# Designing a minibinder for an ArsC family regulator

The target is a bacterial transcriptional regulator of the ArsC family: MLFICYPKCTTCQKARKWLEEHKMQYTERNIATNNPTYEELKTWHEKSGLPLKRFFNTSGMIYREMQLKDKLPSMSEEEQLKLLATDGMLVKRPILITEDKVLVGFKEADWDTLERSLQG

Its binding site spans helices and loops, mixing lysines and arginines with small polar residues and methionines.

The starting binder has 70 residues and meets the target with two helices: SKKRKEELEDKVSDKFYYFMKYLYNFVEDIAKIVKSKKKAEEFKKFFYDLFDKYGNDLELQLKELVIKLN

This is the structural model for those sequences.
Amino acid sequence: MLFICYPKCTTCQKARKWLEEHKMQYTERNIATNNPTYEELKTWHEKSGLPLKRFFNTSGMIYREMQLKDKLPSMSEEEQLKLLATDGMLVKRPILITEDKVLVGFKEADWDTLERSLQG
Amino acid sequence: SKKRKEELEDKVSDKFYYFMKYLYNFVEDIAKIVKSKKKAEEFKKFFYDLFDKYGNDLELQLKELVIKLN
């Protein structure tokens, strides 16, 4: 599985600890220095079943500076995906990608559910 | 229910957005007091890095607490 994170972010550090404690095999990727591409985000969004707005780091500086809370409702999904691809600090983190699922943000209950589905 | 938890989380996220916006503006306003342009930018960067480090975790903890209280 692929673990997309910002290493300095404490939420990402908690998620990494969860992966290690649960003995998961994963590849780590730095969201800031190796940011997601348009095609990756498009695929991950489709696989996640989540609204595309959940892929934005809404507490981040870029989101605030660009006034995206007000602008996103008028943007197409293509425009939003292209925007997310421009800067990894705009993307919600962590992201966990498996064969079947994409989890956006760290919610321990959702990650525990994913683990159970892999074992069973 | 899963839908009820998601609604609570969305409400927290909406409020947290304005909280972070206020914090960014506060830091920018304080930076205006600093005489040196270079030191003012270093001051802002220190806090922007701090927000990038802890902001998502604070939001997560608030969501978890609000869900627990409801």

Every structure and binding effect here is computed, not measured. Each round alters the working design, the best binder so far.

## Round 1: phenylalanine, isoleucine and glycine in place of Tyr22, Val34 and Asn56

Do these substitutions give the target a stronger partner than the starting design?

Prediction: No, a weaker one. Binder Asn56 lies against target Cys9 and hydrogen-bonds to target Asn57, Ser59 and Arg93, while the other two positions make no steady contact. The variant cannot be placed reliably. Losing the amide is a plausible cause, but the three effects cannot be separated.

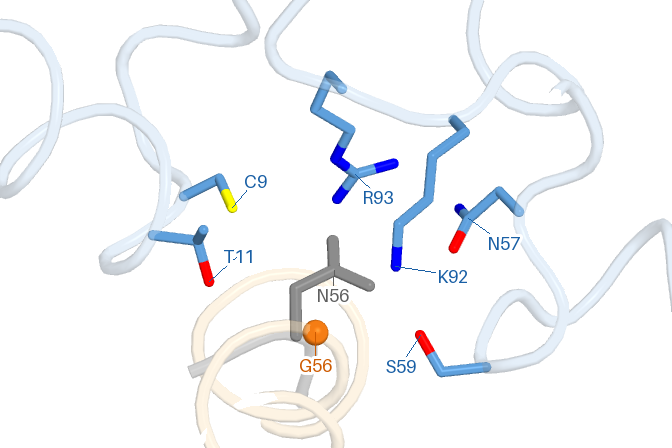
Glycine in place of Asn56 near target Cys9, Asn57, Ser59 and Arg93, with the old side chain gray, the new residue orange and the target's residues blue. Throughout, dashed lines are the polar contacts of just the one model drawn; the text goes by what most predictions agree on, which may be fewer bonds.

## Round 2: glycine in place of Lys35

Would the binder bind better or worse with glycine here?

Prediction: Far worse, apparently. Lys35 sits in a binder loop without lasting target contact, and the variant's placement is uncertain. Contacts do not explain the drop.

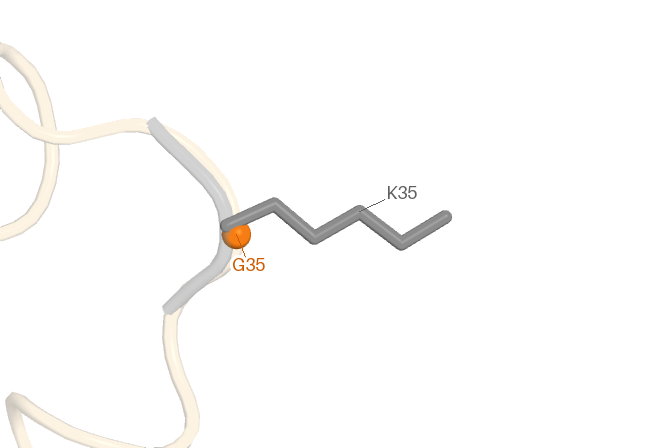
Glycine in place of Lys35, overlaid on the earlier pose, with no target residue close enough to draw.

## Round 3: lysine in place of Asp52

With this lysine, does the binder bind more or less avidly?

Prediction: Less avidly, it seems. Asp52, in the binder's second helix, rests against target Met89, and its backbone hydrogen-bonds to target Arg93. No dependable complex emerges with lysine, whose length or positive charge may suit this spot poorly.

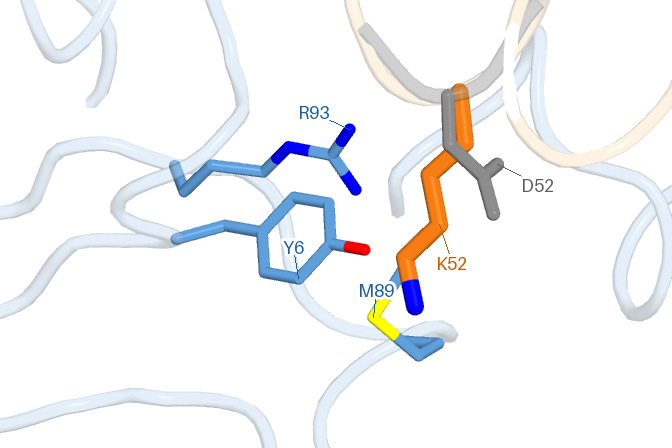
Lysine in place of Asp52, overlaid on the earlier pose, near target Tyr6, Met89 and Arg93.

## Round 4: tyrosine in place of Phe46

Would you call the result a stronger or weaker binder?

Prediction: Stronger. Neither ring at this second-helix position touches the target consistently, so the contacts leave the added hydroxyl's benefit unexplained. Tyr46 enters the working design.

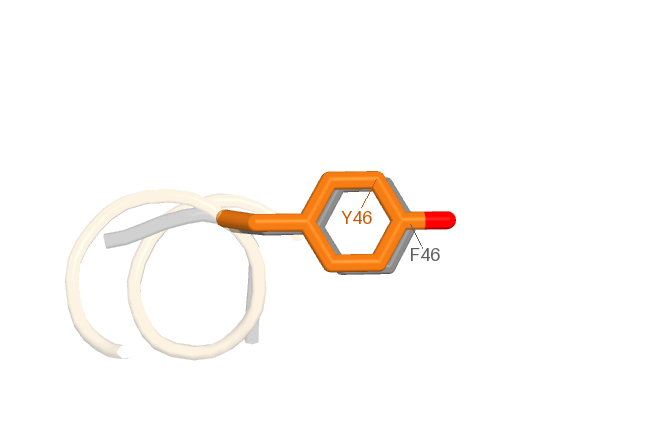
Tyrosine in place of Phe46, with no target residue close enough to draw.

## Round 5: glutamine in place of Lys21

Does this substitution reduce binding?

Prediction: No, it increases it. Lys21, in the binder's first helix, lies against target Arg64. Glutamine keeps that contact and adds a hydrogen bond; a neutral acceptor probably suits arginine better than another positive charge does. Gln21 is kept.

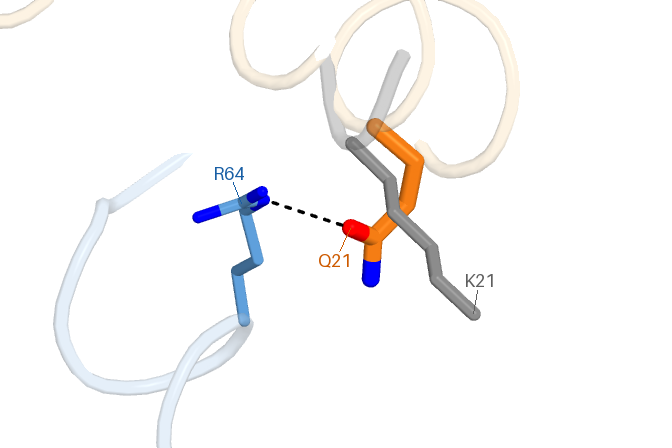
Glutamine in place of Lys21, beside target Arg64.

## Round 6: glutamine in place of Glu28

Does this give the target a stronger partner than the working design?

Prediction: No, a weaker one. The first-helix glutamate forms a salt bridge with target Arg64, which uncharged glutamine only grazes. Binder Gln21 also loses its hydrogen bond, and binder Met20 and Tyr24 lose their packing against target Ser59 and Gly60, respectively. The bridge may steady this whole stretch.

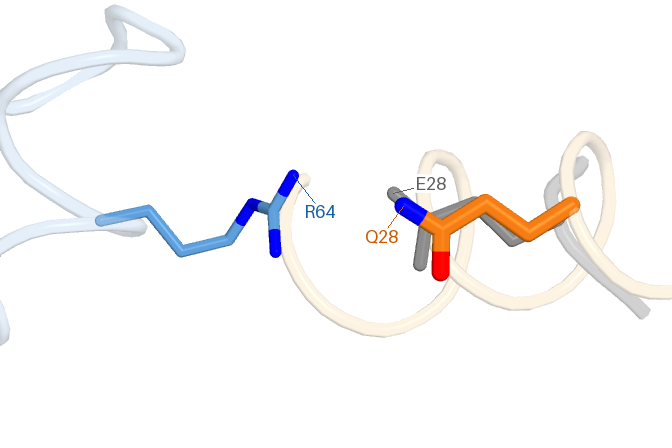
Glutamine in place of Glu28, beside target Arg64.

## Round 7: serine in place of Asp57

Would binding be better or worse with serine?

Prediction: Worse, apparently. Asp57, in the binder's second helix, hydrogen-bonds to target Thr10 and forms a salt bridge with target Lys14, resting against both. Serine retains only a backbone hydrogen bond to target Thr11, presumably lacking the charge and reach for the rest.

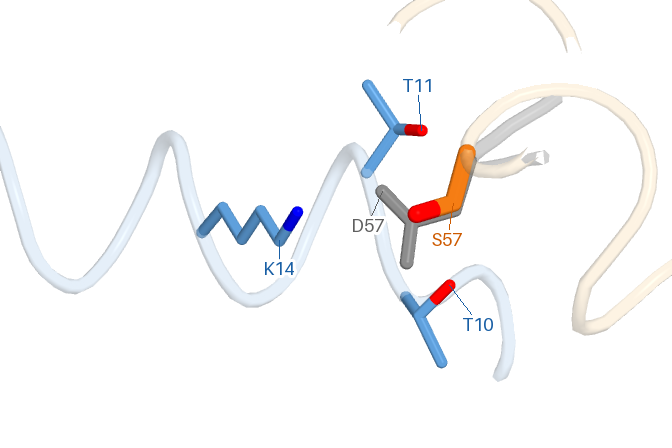
Serine in place of Asp57, near target Thr10, Thr11 and Lys14.

## Round 8: tyrosine in place of Asp57

With tyrosine instead, is the target bound more or less avidly?

Prediction: Less avidly, it seems. Tyrosine keeps the backbone bond and leans on target Lys14, but the salt bridge and the contacts with target Thr10 disappear. Bulk appears to be no substitute for the carboxylate.

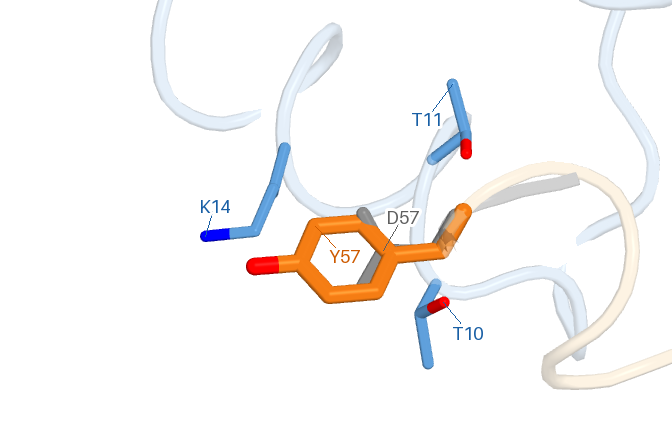
Tyrosine in place of Asp57, near target Thr10, Thr11 and Lys14.

## Round 9: threonine in place of Ser13

Would you expect a stronger or weaker binder?

Prediction: Stronger. The first-helix serine has no steady partner, whereas threonine settles against target Thr58. Its extra methyl group may fill a small gap. Thr13 is carried forward.

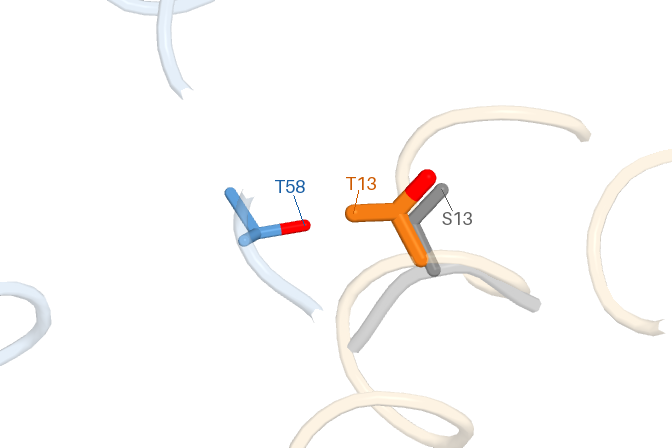
Threonine in place of Ser13, beside target Thr58.

## Round 10: aspartate in place of Glu6

Does shortening this side chain reduce binding?

Prediction: No, binding holds about level. The first-helix glutamate merely brushes target Arg54, and aspartate brushes both that residue and target Lys107. Such marginal contacts probably contribute little. The working design retains Glu6.

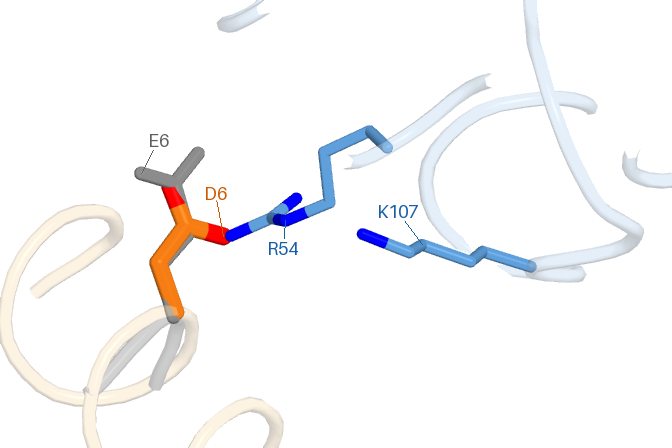
Aspartate in place of Glu6, near target Arg54 and Lys107.

## Round 11: methionine in place of Asp52

Does methionine give the target a stronger partner?

Prediction: No, a much weaker one. Aspartate contacts target Met89 and Arg93, but this variant has no trustworthy placement. Since methionine is neutral, repulsion cannot explain both this result and lysine's. The short, acidic side chain itself seems to matter.

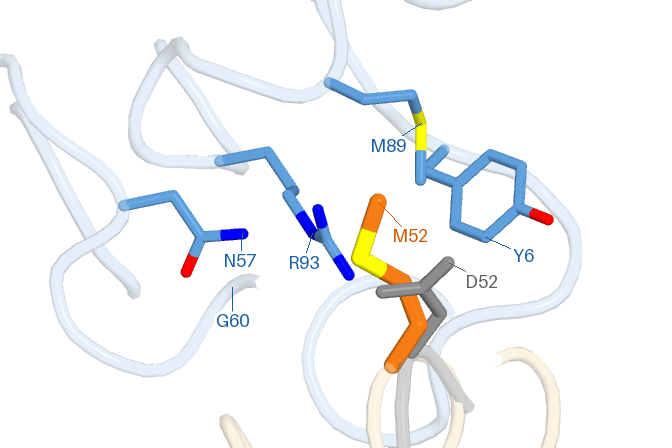
Methionine in place of Asp52, overlaid on the earlier pose, near target residues including Met89 and Arg93.

## Round 12: isoleucine in place of Tyr24

Would the binder bind better or worse after this substitution?

Prediction: Worse, apparently. The first-helix tyrosine lies across target Gly60, Met61 and Arg64 and hydrogen-bonds to the target backbone at Ser59 and Met61. Isoleucine keeps only the packing against Met61 and Arg64, and binder Met20 loses contact with target Ser59. Both the ring's reach and its hydroxyl probably help.

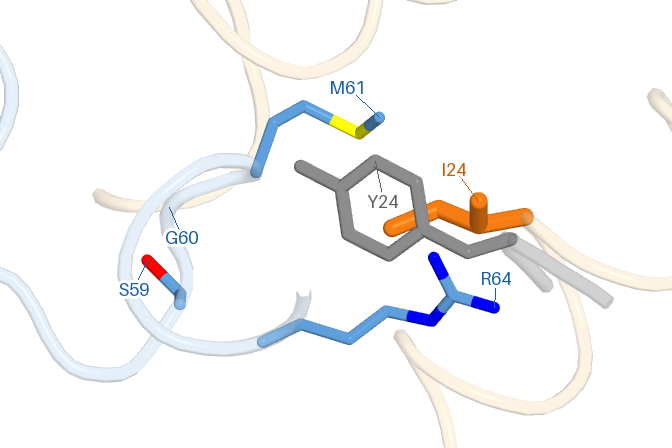
Isoleucine in place of Tyr24, near target Ser59, Gly60, Met61 and Arg64.

## Round 13: glutamine in place of Asp14

With an amide here, does the binder bind more or less avidly?

Prediction: Less avidly, it seems. The first-helix aspartate forms a salt bridge with target Lys69, which glutamine scarcely meets. The lost charge pairing is the likely cost.

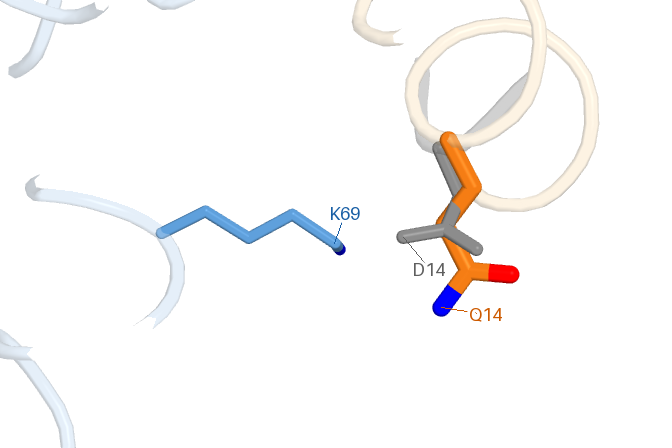
Glutamine in place of Asp14, beside target Lys69.

## Round 14: glutamate, aspartate and glycine in place of Asp14, Asn25 and Lys35

Would you call this combination a stronger or weaker binder?

Prediction: Stronger. Binder Glu14 preserves the salt bridge to target Lys69, although binder Tyr18 no longer rests on that lysine. Along the same helix, Asp25 turns a hydrogen bond with target Arg64 into a salt bridge. Loop position 35 still has no steady partner.

The new bridge may help, but no substitution can be credited individually. Gly35 was very unfavorable alone, so its effect appears to depend on the surrounding sequence. All three join the working design.

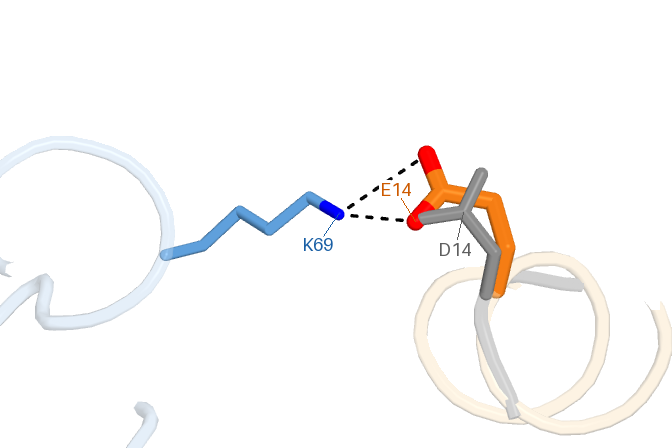
Glutamate in place of Asp14, beside target Lys69.

## Round 15: arginine in place of Tyr17

Does arginine here reduce binding?

Prediction: Yes, it reduces it greatly. The first-helix tyrosine nestles against target Tyr63 and Lys69. Arginine touches both and adds target Thr58, but brings positive charge close to Lys69, while binder Gln21 loses its hydrogen bond to target Arg64. Repulsion and the missing ring plausibly outweigh the added contact.

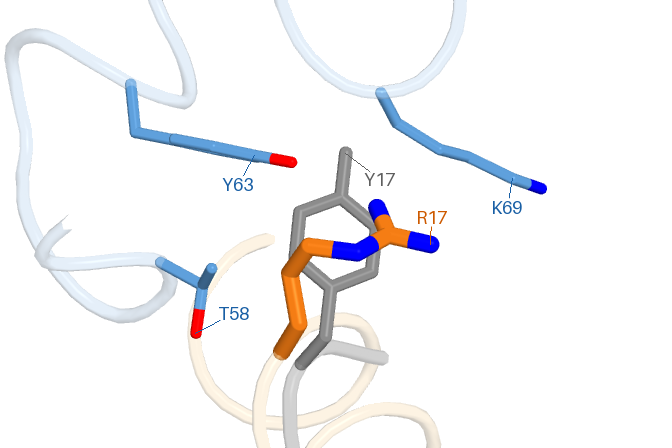
Arginine in place of Tyr17, near target Thr58, Tyr63 and Lys69.

## Round 16: arginine, phenylalanine and isoleucine in place of Glu14, Tyr17 and Asp52

Do these substitutions give the target a stronger partner than the working design?

Prediction: No, a far weaker one. Beforehand, binder Glu14 and Tyr17 engage target Lys69, and binder Asp52 meets target Met89 and Arg93. The new complex is too uncertain to assign contacts. Removing the two acids fits earlier losses at those positions, but the share of each substitution, including phenylalanine, is unknown.

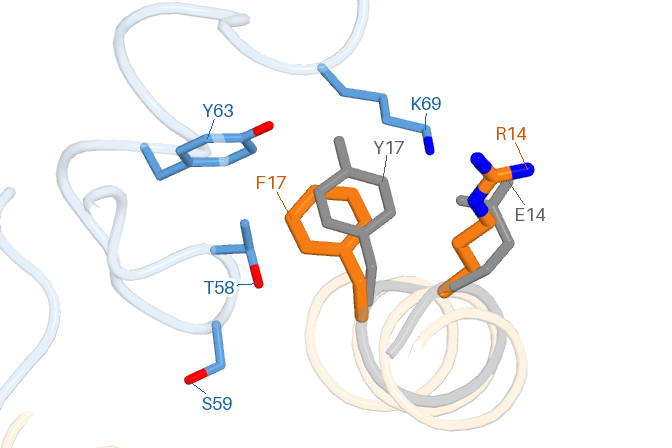
Phenylalanine and arginine in place of Tyr17 and Glu14, overlaid on the earlier pose, near target Thr58, Ser59, Tyr63 and Lys69.

## The final design

The overall best comes from round 14 and is predicted to bind far better than the start. It carries Thr13, Glu14, Gln21, Asp25, Gly35 and Tyr46.

Its sequence is: SKKRKEELEDKVTEKFYYFMQYLYDFVEDIAKIVGSKKKAEEFKKYFYDLFDKYGNDLELQLKELVIKLN

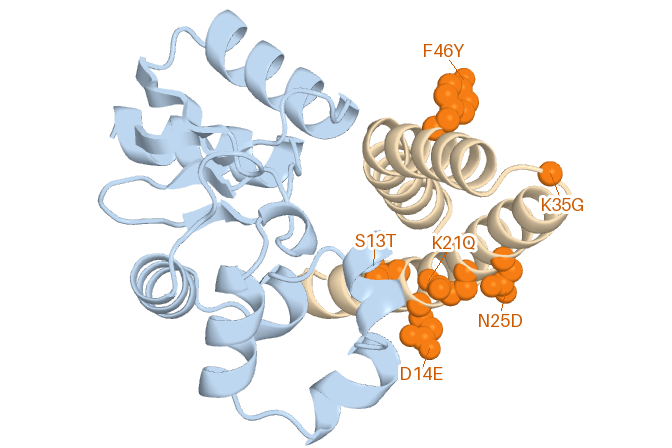
The final complex, with the target pale blue, the binder pale orange and side chains that differ from the start as orange spheres.

## What this target wants

The predictions favor acids facing the target's positive charges: binder position 14 opposite target Lys69, positions 28 and possibly 25 opposite target Arg64, and position 57 opposite target Lys14. They also favor keeping binder Asp52 beside target Met89 and Arg93.

Among these acids, the preferred binder has tyrosines at 17 and 24 for packing, a hydrogen-bonding glutamine at 21 and threonine at 13, although that threonine's contact is not evident in the final complex. Binder Asn56 makes a hydrogen-bond network that looks worth preserving, though it is never changed alone. Binder Tyr46 helps without a clear contact.

The predictions disfavor neutralizing the paired acids, placing positive side chains beside the target's lysines and arginines, and trading the hydrogen-bonding ring of binder Tyr24 for a smaller hydrophobic group.